Student: What is the starting design, and how does it sit on its target, an integral membrane protein from Mytilinidiales?

Target: MAAPNKILLSAAALHTLLSAAHTASGLTMFKDPAFARLPAILTKRVQAGWFEGSVFFAMLGLINYRWAHSGLADSTELGVAGLISLVCFGAGGWYAKSGDKAGGVLLTFAGLLQGVGVRSVL

Starting nanobody: DVQLVESGGGLVQAGGSLRVSCAASGRTNYTRAMGWFRQAPGKEREFVAAIKWLVGITYYADSVKGRFTISRDSAKNTVYLQMNSLKPEDTAVYYCAASESPNAEDAYDEDAYPYWGQGTQVTVSS

Co-folded model of the target and the binder:
């Protein structure tokens, strides 16, 4: 039985940690009184989107873990890998532009780590 | 689990060409790479070529680069080895092998291939 891909295991661990950090960040961020000045529906929409992002990172952890063991099965999973990169680099750039350079660095690194990992099982 | 059947071996003159084929059957949905190894009389089995299944990235031993081409027909679960500019030192039994390893670097490593064919003889006369 072949050993799992270490790069994709690292990417899985990183995305799982990002899920937890994203959740914790949201719980703190939404205490900001600036949200009281928004219509309640906008605050609720941003909250929902934020914590859906936390679930997204958990799903990425699971997907990278599976790929670490089995590789990508077909071209549909290549498409999923591409979408993951798009989100990681897109959100990374957005956070960096918005002044959250720690978030920007982490997401960019996660995208790079996953990209290298996927390439190493192609 | 996976059965591999080689065909296409034979006798050919130096400088000639030959194509060998390997059909995979059974539980092939976990196959991530297929490859060719060869064993000449009195020598250790050696890596020849491999192809990763999803995108078709290919690997070659230095001794065959530029002369041999591995390819696949994923609809038929079949790999081919086109051997051109054959030399007497290419004389060997050629074995098809299949791997479930996700790692690209395992393509060269015969220990990463749990499934093997019976082999087909290729003889290159001088």
């Amino acid at each position: 039985m072949a050993a799992p891909n270490k790069i994709l295991l690292s990417a899985a661990a990183l995305h799982t940690l990002l899920s937890a950090a994203h959740t914790a960040s949201g719980l703190t961020m939404f205490k900001d009184p600036a949200f009281a000045r928004l219509p309640a529906i906008l605050t609720k929409r941003v909250q929902a989107g934020w914590f859906e992002g936390s679930v997204f990172f958990a799903m990425l952890g699971l997907i990278n873990y599976r790929w670490a063991h089995s590789g990508l099965a077909d071209s549909t999973e290549l498409g999923v890998a591409g979408l993951i990169s798009l989100v990681c680099f897109g959100a990374g750039g957005w956070y960096a532009k918005s002044g959250d350079k720690a978030g920007g660095v982490l997401l960019t690194f996660a995208g790079l780590l996953q990209g290298v990992g996927v390439r190493s099982v192609l | 689990d996976v059965q591999l059947v080689e065909s296409g071996g034979g006798l050919v003159q130096a400088g000639g060409s030959l194509r060998v084929s390997c059909a995979a059957s059974g539980r092939t949905n976990y196959t991530r790479a297929m490859g060719w190894f060869r064993q000449a009389p009195g020598k250790e089995r050696e890596f020849v070529a491999a192809i990763k299944w999803l995108v078709g990235i290919t690997y070659y031993a230095d001794s065959v680069k530029g002369r041999f081409t591995i390819s696949r027909d994923s609809a038929k679960n079949t790999v081919y080895l086109q051997m051109n500019s054959l030399k007497p030192e290419d004389t060997a039994v050629y074995y098809c092998a299949a791997s479930e390893s996700p790692n690209a670097e395992d393509a060269y490593d015969e220990d990463a291939y749990p499934y093997w064919g019976q082999g087909t003889q290729v003889t290159v006369s001088s």

Tutor: All structures and binding effects here are computed estimates awaiting experimental confirmation. Numbering is sequential along each chain, not an antibody scheme.

In the binder's CDR1 loop, Arg32 hydrogen-bonds to the backbone of target Ser70. In CDR2, Lys52, Val55 and Ile57 gather around target Leu122, while Leu54 rests against target Leu72 and Asp74. In CDR3, Pro102 lies against target His69, Ser70 and Val121. Binder Asn103 hydrogen-bonds to target Asn5 and the Ala3 backbone, and binder Ala104 bonds backbone to backbone with target Ser120.

Student: Each step is compared with the best design so far, the parent sequence. What is expected of p.Arg32Asn?

Tutor: Binding is likely impaired. Arginine reaches the backbone of target Ser70, whereas the variant cannot be placed reliably. Asparagine may be too short to span that gap.

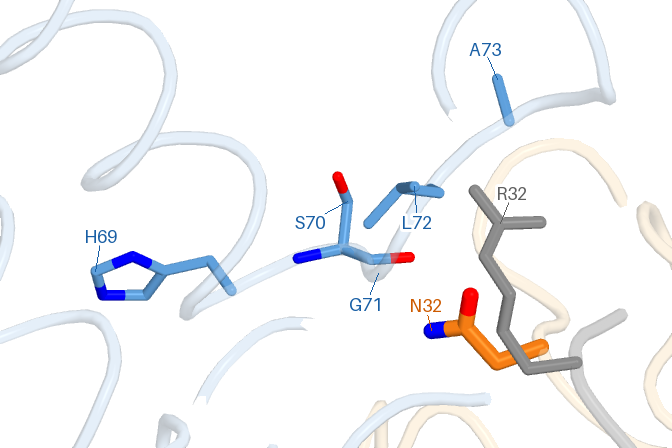
The swap p.Arg32Asn beside target His69 to Ala73, with the old side chain gray, the new one orange and target residues blue. Dashes in these pictures mark polar contacts in a single prediction; the discussion ignores those that don't recur across predictions.

Student: What's the likely effect of p.Arg32Tyr?

Tutor: Likely a loss in binding. No dependable binding arrangement emerges. Tyrosine is longer than asparagine, but its rigid ring and hydroxyl probably cannot imitate arginine's flexible approach to target Ser70.

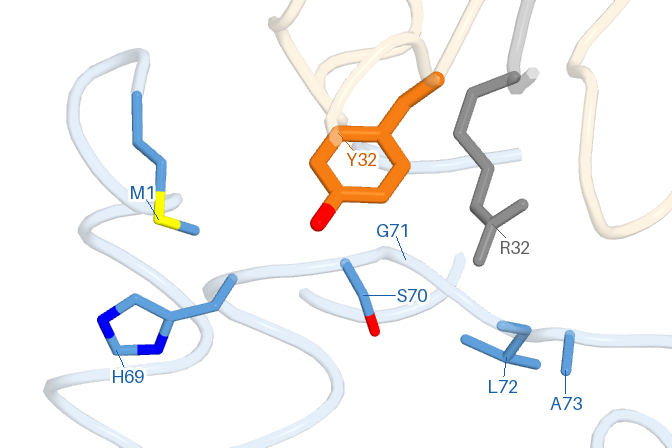
The swap p.Arg32Tyr with target Met1 and His69 to Ala73.

Student: Does p.Asn103Val weaken or strengthen the grip?

Tutor: It greatly weakens the predicted grip, and the binder's placement becomes uncertain. Valine's side chain cannot replace the amide's hydrogen bonds to target Ala3 and Asn5, a plausible cause.

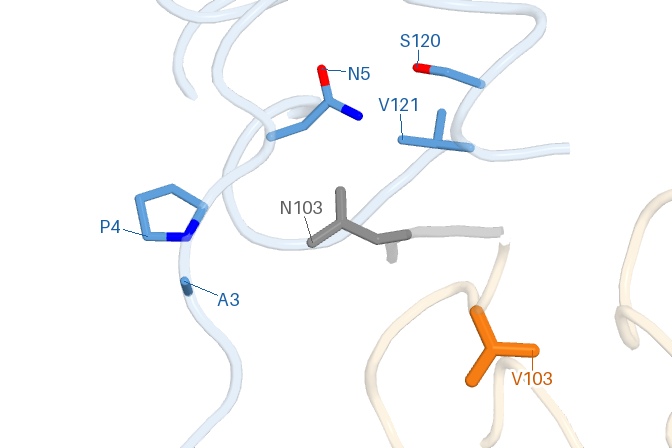
The swap p.Asn103Val, overlaid on the parent's pose, with target Ala3, Pro4 and Asn5.

Student: Suppose I claim that p.Glu100Asn makes a better binder. Do you agree?

Tutor: I agree, it is predicted to bind better, and it becomes the parent sequence. Neither residue at this CDR3 position keeps a stable contact with the target, so contacts don't explain the gain. Removing a negative charge might help the loop indirectly.

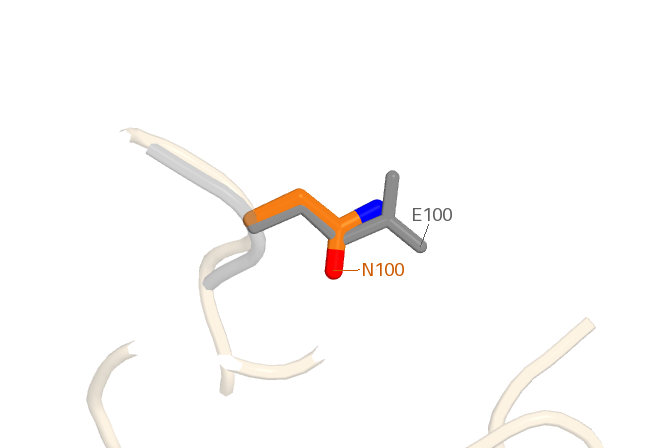
The swap p.Glu100Asn, with no target residue near enough to draw.

Student: Does p.Ala104Trp reduce binding?

Tutor: Yes, it is expected to. Alanine's backbone bonds to target Ser120, while the variant has no clear docking position. So close an approach may leave little room for an indole ring.

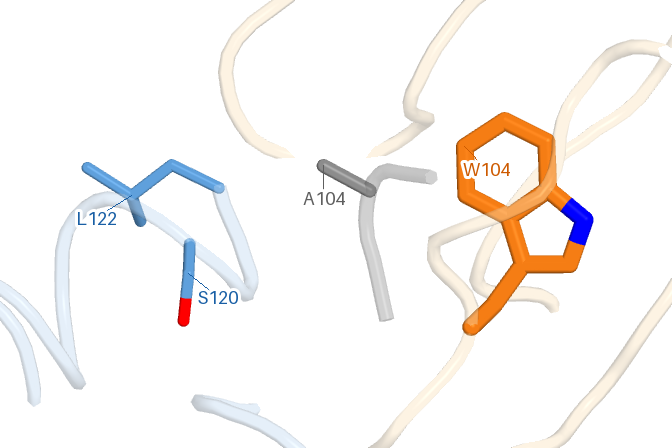
The swap p.Ala104Trp, overlaid on the parent's pose, with target Ser120 and Leu122.

Student: Say the binder carries p.Arg32Lys. Gain, loss, or no real change?

Tutor: A large predicted loss, with no trustworthy placement. Lysine keeps the positive charge, so charge alone seems insufficient. The bond to target Ser70 may depend on the reach and shape of arginine's flat guanidinium group.

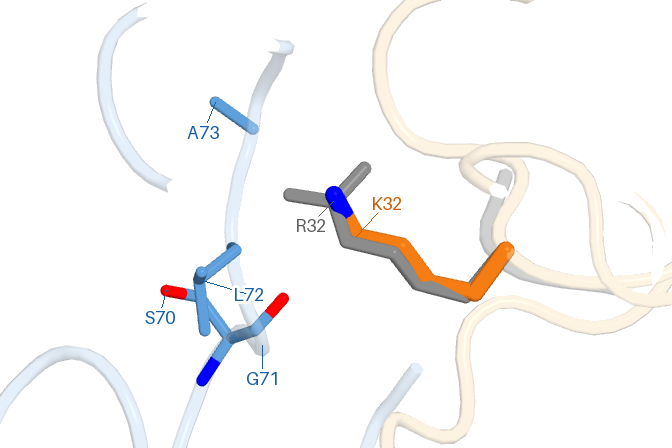
The swap p.Arg32Lys beside target Ser70 to Ala73.

Student: What outcome is expected for p.Arg32Pro?

Tutor: Likely impaired relative to the parent sequence, and how it docks is unresolved. Proline has no hydrogen-bond donor to offer target Ser70, and its ring may also distort CDR1.

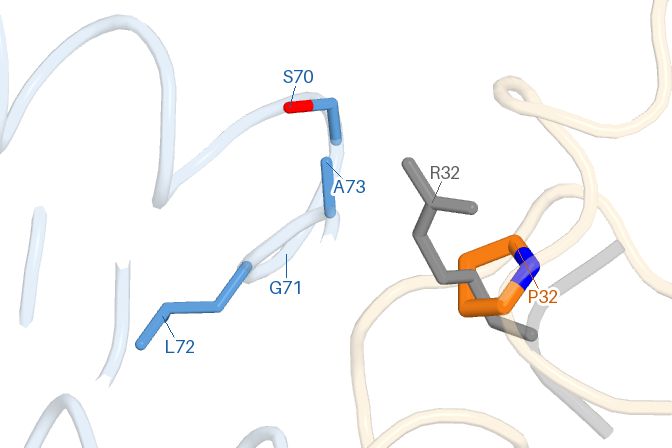
The swap p.Arg32Pro beside target Ser70 to Ala73.

Student: What's the likely effect of p.Ala107Val?

Tutor: Likely a gain in binding, and the swap joins Asn100 in the parent sequence. Neither alanine nor valine touches the target consistently from this CDR3 position, but binder Lys52 gains a hydrogen bond to the backbone of target Val121. The larger side chain may adjust how the loops sit together.

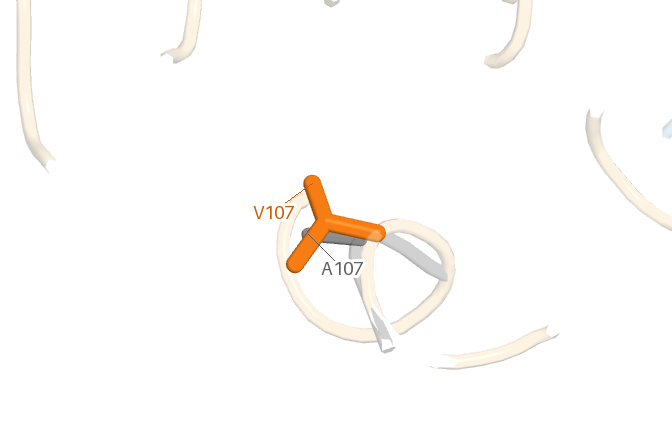
The swap p.Ala107Val, with no target residue close enough to show.

Student: Would p.Lys52Arg loosen or tighten the grip?

Tutor: It tightens the modelled grip greatly and is carried forward. Arginine keeps lysine's bond to target Val121 and its contact with Leu122, and adds a hydrogen bond to the Leu122 backbone. Guanidinium can donate to neighboring backbone oxygens at once, which probably outweighs binder Pro102 losing contact with target Val121.

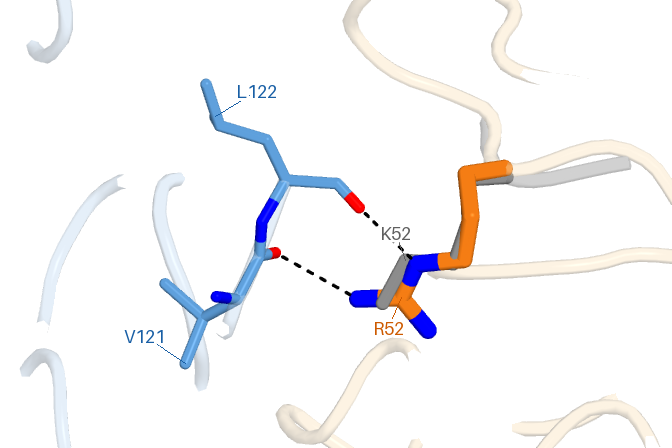
The swap p.Lys52Arg with target Val121 and Leu122.

Student: Agree or disagree: p.Arg52Tyr improves on the parent sequence.

Tutor: Disagree; it is predicted to bind far worse. The variant finds no convincing fit. Tyrosine's hydroxyl presumably cannot bridge the backbones of target Val121 and Leu122 as arginine does.

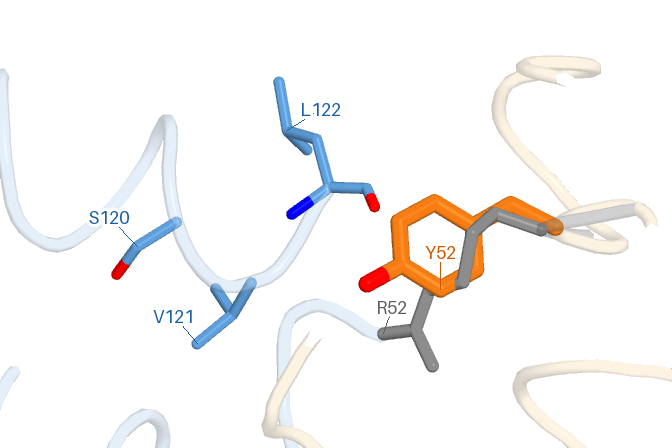
The swap p.Arg52Tyr, overlaid on the parent's pose, with target Ser120 to Leu122.

Student: Does p.Val55Tyr reduce binding?

Tutor: Yes, predicted binding falls sharply. Tyrosine keeps valine's contact with target Leu122 and also reaches Leu78. However, binder Leu54 loses that same Leu78, and binder Arg32 loses its contact with target Ala73, both present in the parent sequence. The ring seems to win its new contact by displacing its neighbors.

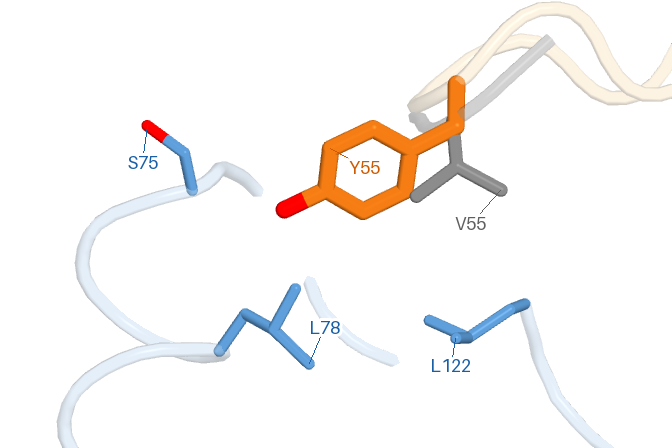
The swap p.Val55Tyr with target Ser75, Leu78 and Leu122.

Student: Say p.Asn103Asp goes in. Gain, loss, or no real change?

Tutor: A predicted loss. Aspartate still touches and hydrogen-bonds to target Asn5, but the bond to the Ala3 backbone disappears. Asparagine's amide both donates and accepts, whereas a carboxylate only accepts, so the donor appears to matter. That fits the larger loss with valine, which does neither.

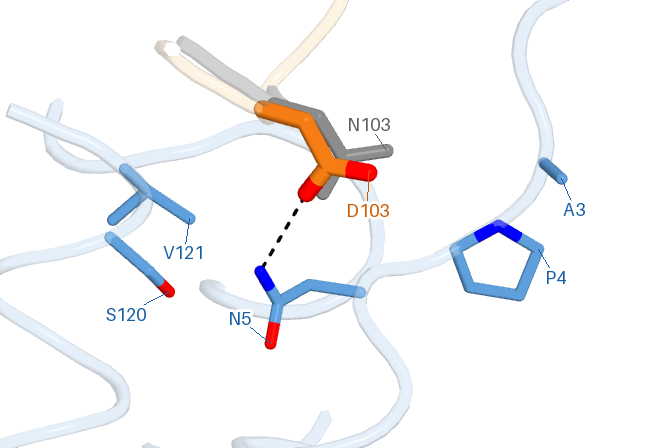
The swap p.Asn103Asp with target Ala3 to Asn5, Ser120 and Val121.

Student: How is p.Ser101Asp expected to compare with the parent sequence?

Tutor: Likely severely impaired. This CDR3 serine only grazes target Ala2, and the variant's placement is uncertain. So faint a contact doesn't explain the drop; the extra charge or bulk might disturb the stretch carrying binder Pro102 to Ala104.

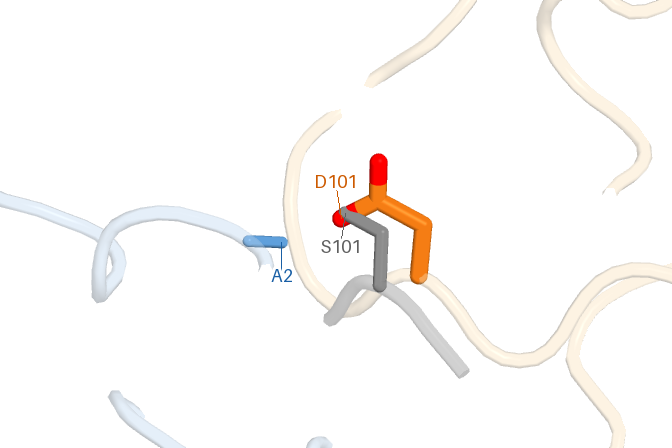
The swap p.Ser101Asp beside target Ala2.

Student: What is p.Arg52Asn likely to do?

Tutor: Likely a large loss in binding. Asparagine still touches target Leu122 but drops the backbone bonds to Val121 and Leu122, probably for lack of reach. Binder Arg32 also parts from target Ala73. Binder Tyr59 picks up a hydrogen bond to the target's Leu122 backbone, apparently too little to compensate.

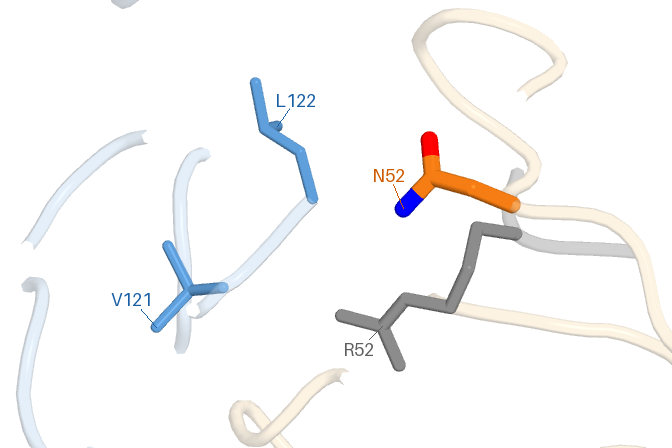
The swap p.Arg52Asn with target Val121 and Leu122.

Student: Does p.Leu54Ile weaken or strengthen the grip?

Tutor: It weakens the computed grip. Leucine nestles against target Leu72, Asp74 and Leu78, while isoleucine meets Ala73 and Asp74, and binder Arg32 loses its own contact with Ala73. The side chains are equal in size, so branching nearer the backbone probably costs the hydrophobic fit with the target's leucines.

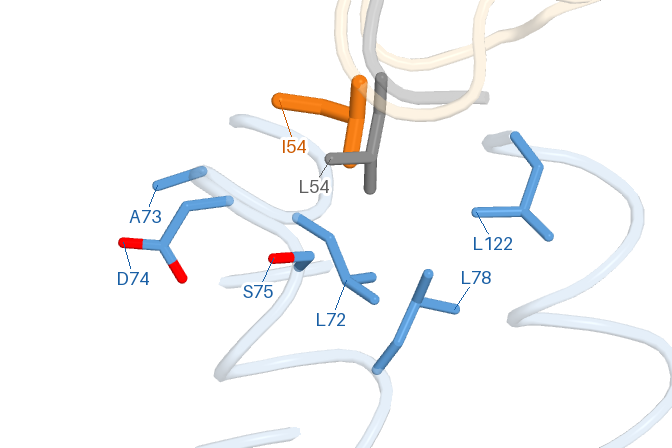
The swap p.Leu54Ile with target Leu72 to Ser75, Leu78 and Leu122.

Student: And if I claim that p.Ala104Pro makes a better binder?

Tutor: I disagree; it is expected to bind worse. Proline leans on target Ser120 and Val121, but alanine's backbone bond to Ser120 is gone, plausibly because proline lacks a backbone NH. Binder Arg32 gains a bond to the backbone of target Leu72, while binder Ile57 loses touch with target Leu122.

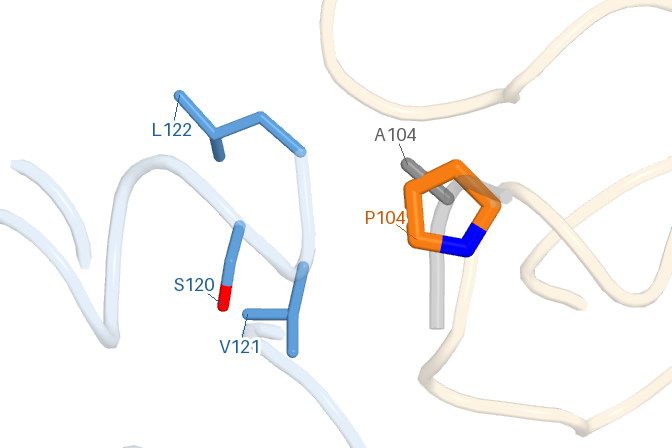
The swap p.Ala104Pro with target Ser120 to Leu122.

Student: Which design comes out best overall?

Tutor: The one carrying p.Lys52Arg + p.Glu100Asn + p.Ala107Val. It is predicted to bind far better than the start, and its interface is modelled with confidence.

Its sequence: DVQLVESGGGLVQAGGSLRVSCAASGRTNYTRAMGWFRQAPGKEREFVAAIRWLVGITYYADSVKGRFTISRDSAKNTVYLQMNSLKPEDTAVYYCAASNSPNAEDVYDEDAYPYWGQGTQVTVSS

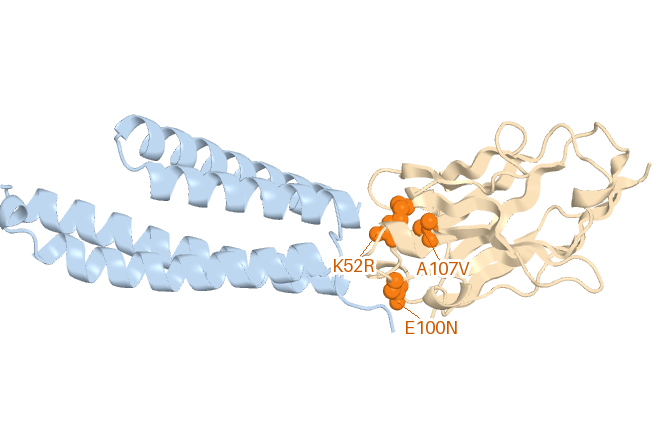
The whole final complex, with the target pale blue, the binder pale orange and the side chains changed from the start as orange spheres.

Student: So what does this target want from a binder?

Tutor: The predictions favor hydrogen-bond donors placed to meet the target's exposed backbone. On the binder, that means Arg32 for target Ser70, Arg52 for target Val121 and Leu122, and the Asn103 amide for target Ala3 and Asn5. Position 104 favors a small residue with a free backbone NH, facing target Ser120.

Around those bonds, they favor modest hydrophobic side chains: binder Leu54 against target Leu72, Asp74 and Leu78, Val55 and Ile57 around target Leu122, and Pro102 against target Ala68 to Ser70. Binder Asn100 and Val107 are also preferred, apparently for indirect reasons.

They argue against bulky aromatics at binder positions 55 and 104, aspartate at 101 or 103, valine at 103, proline at 104 and isoleucine at 54. At 32 and 52, every alternative examined, even lysine, falls short of arginine in predicted binding.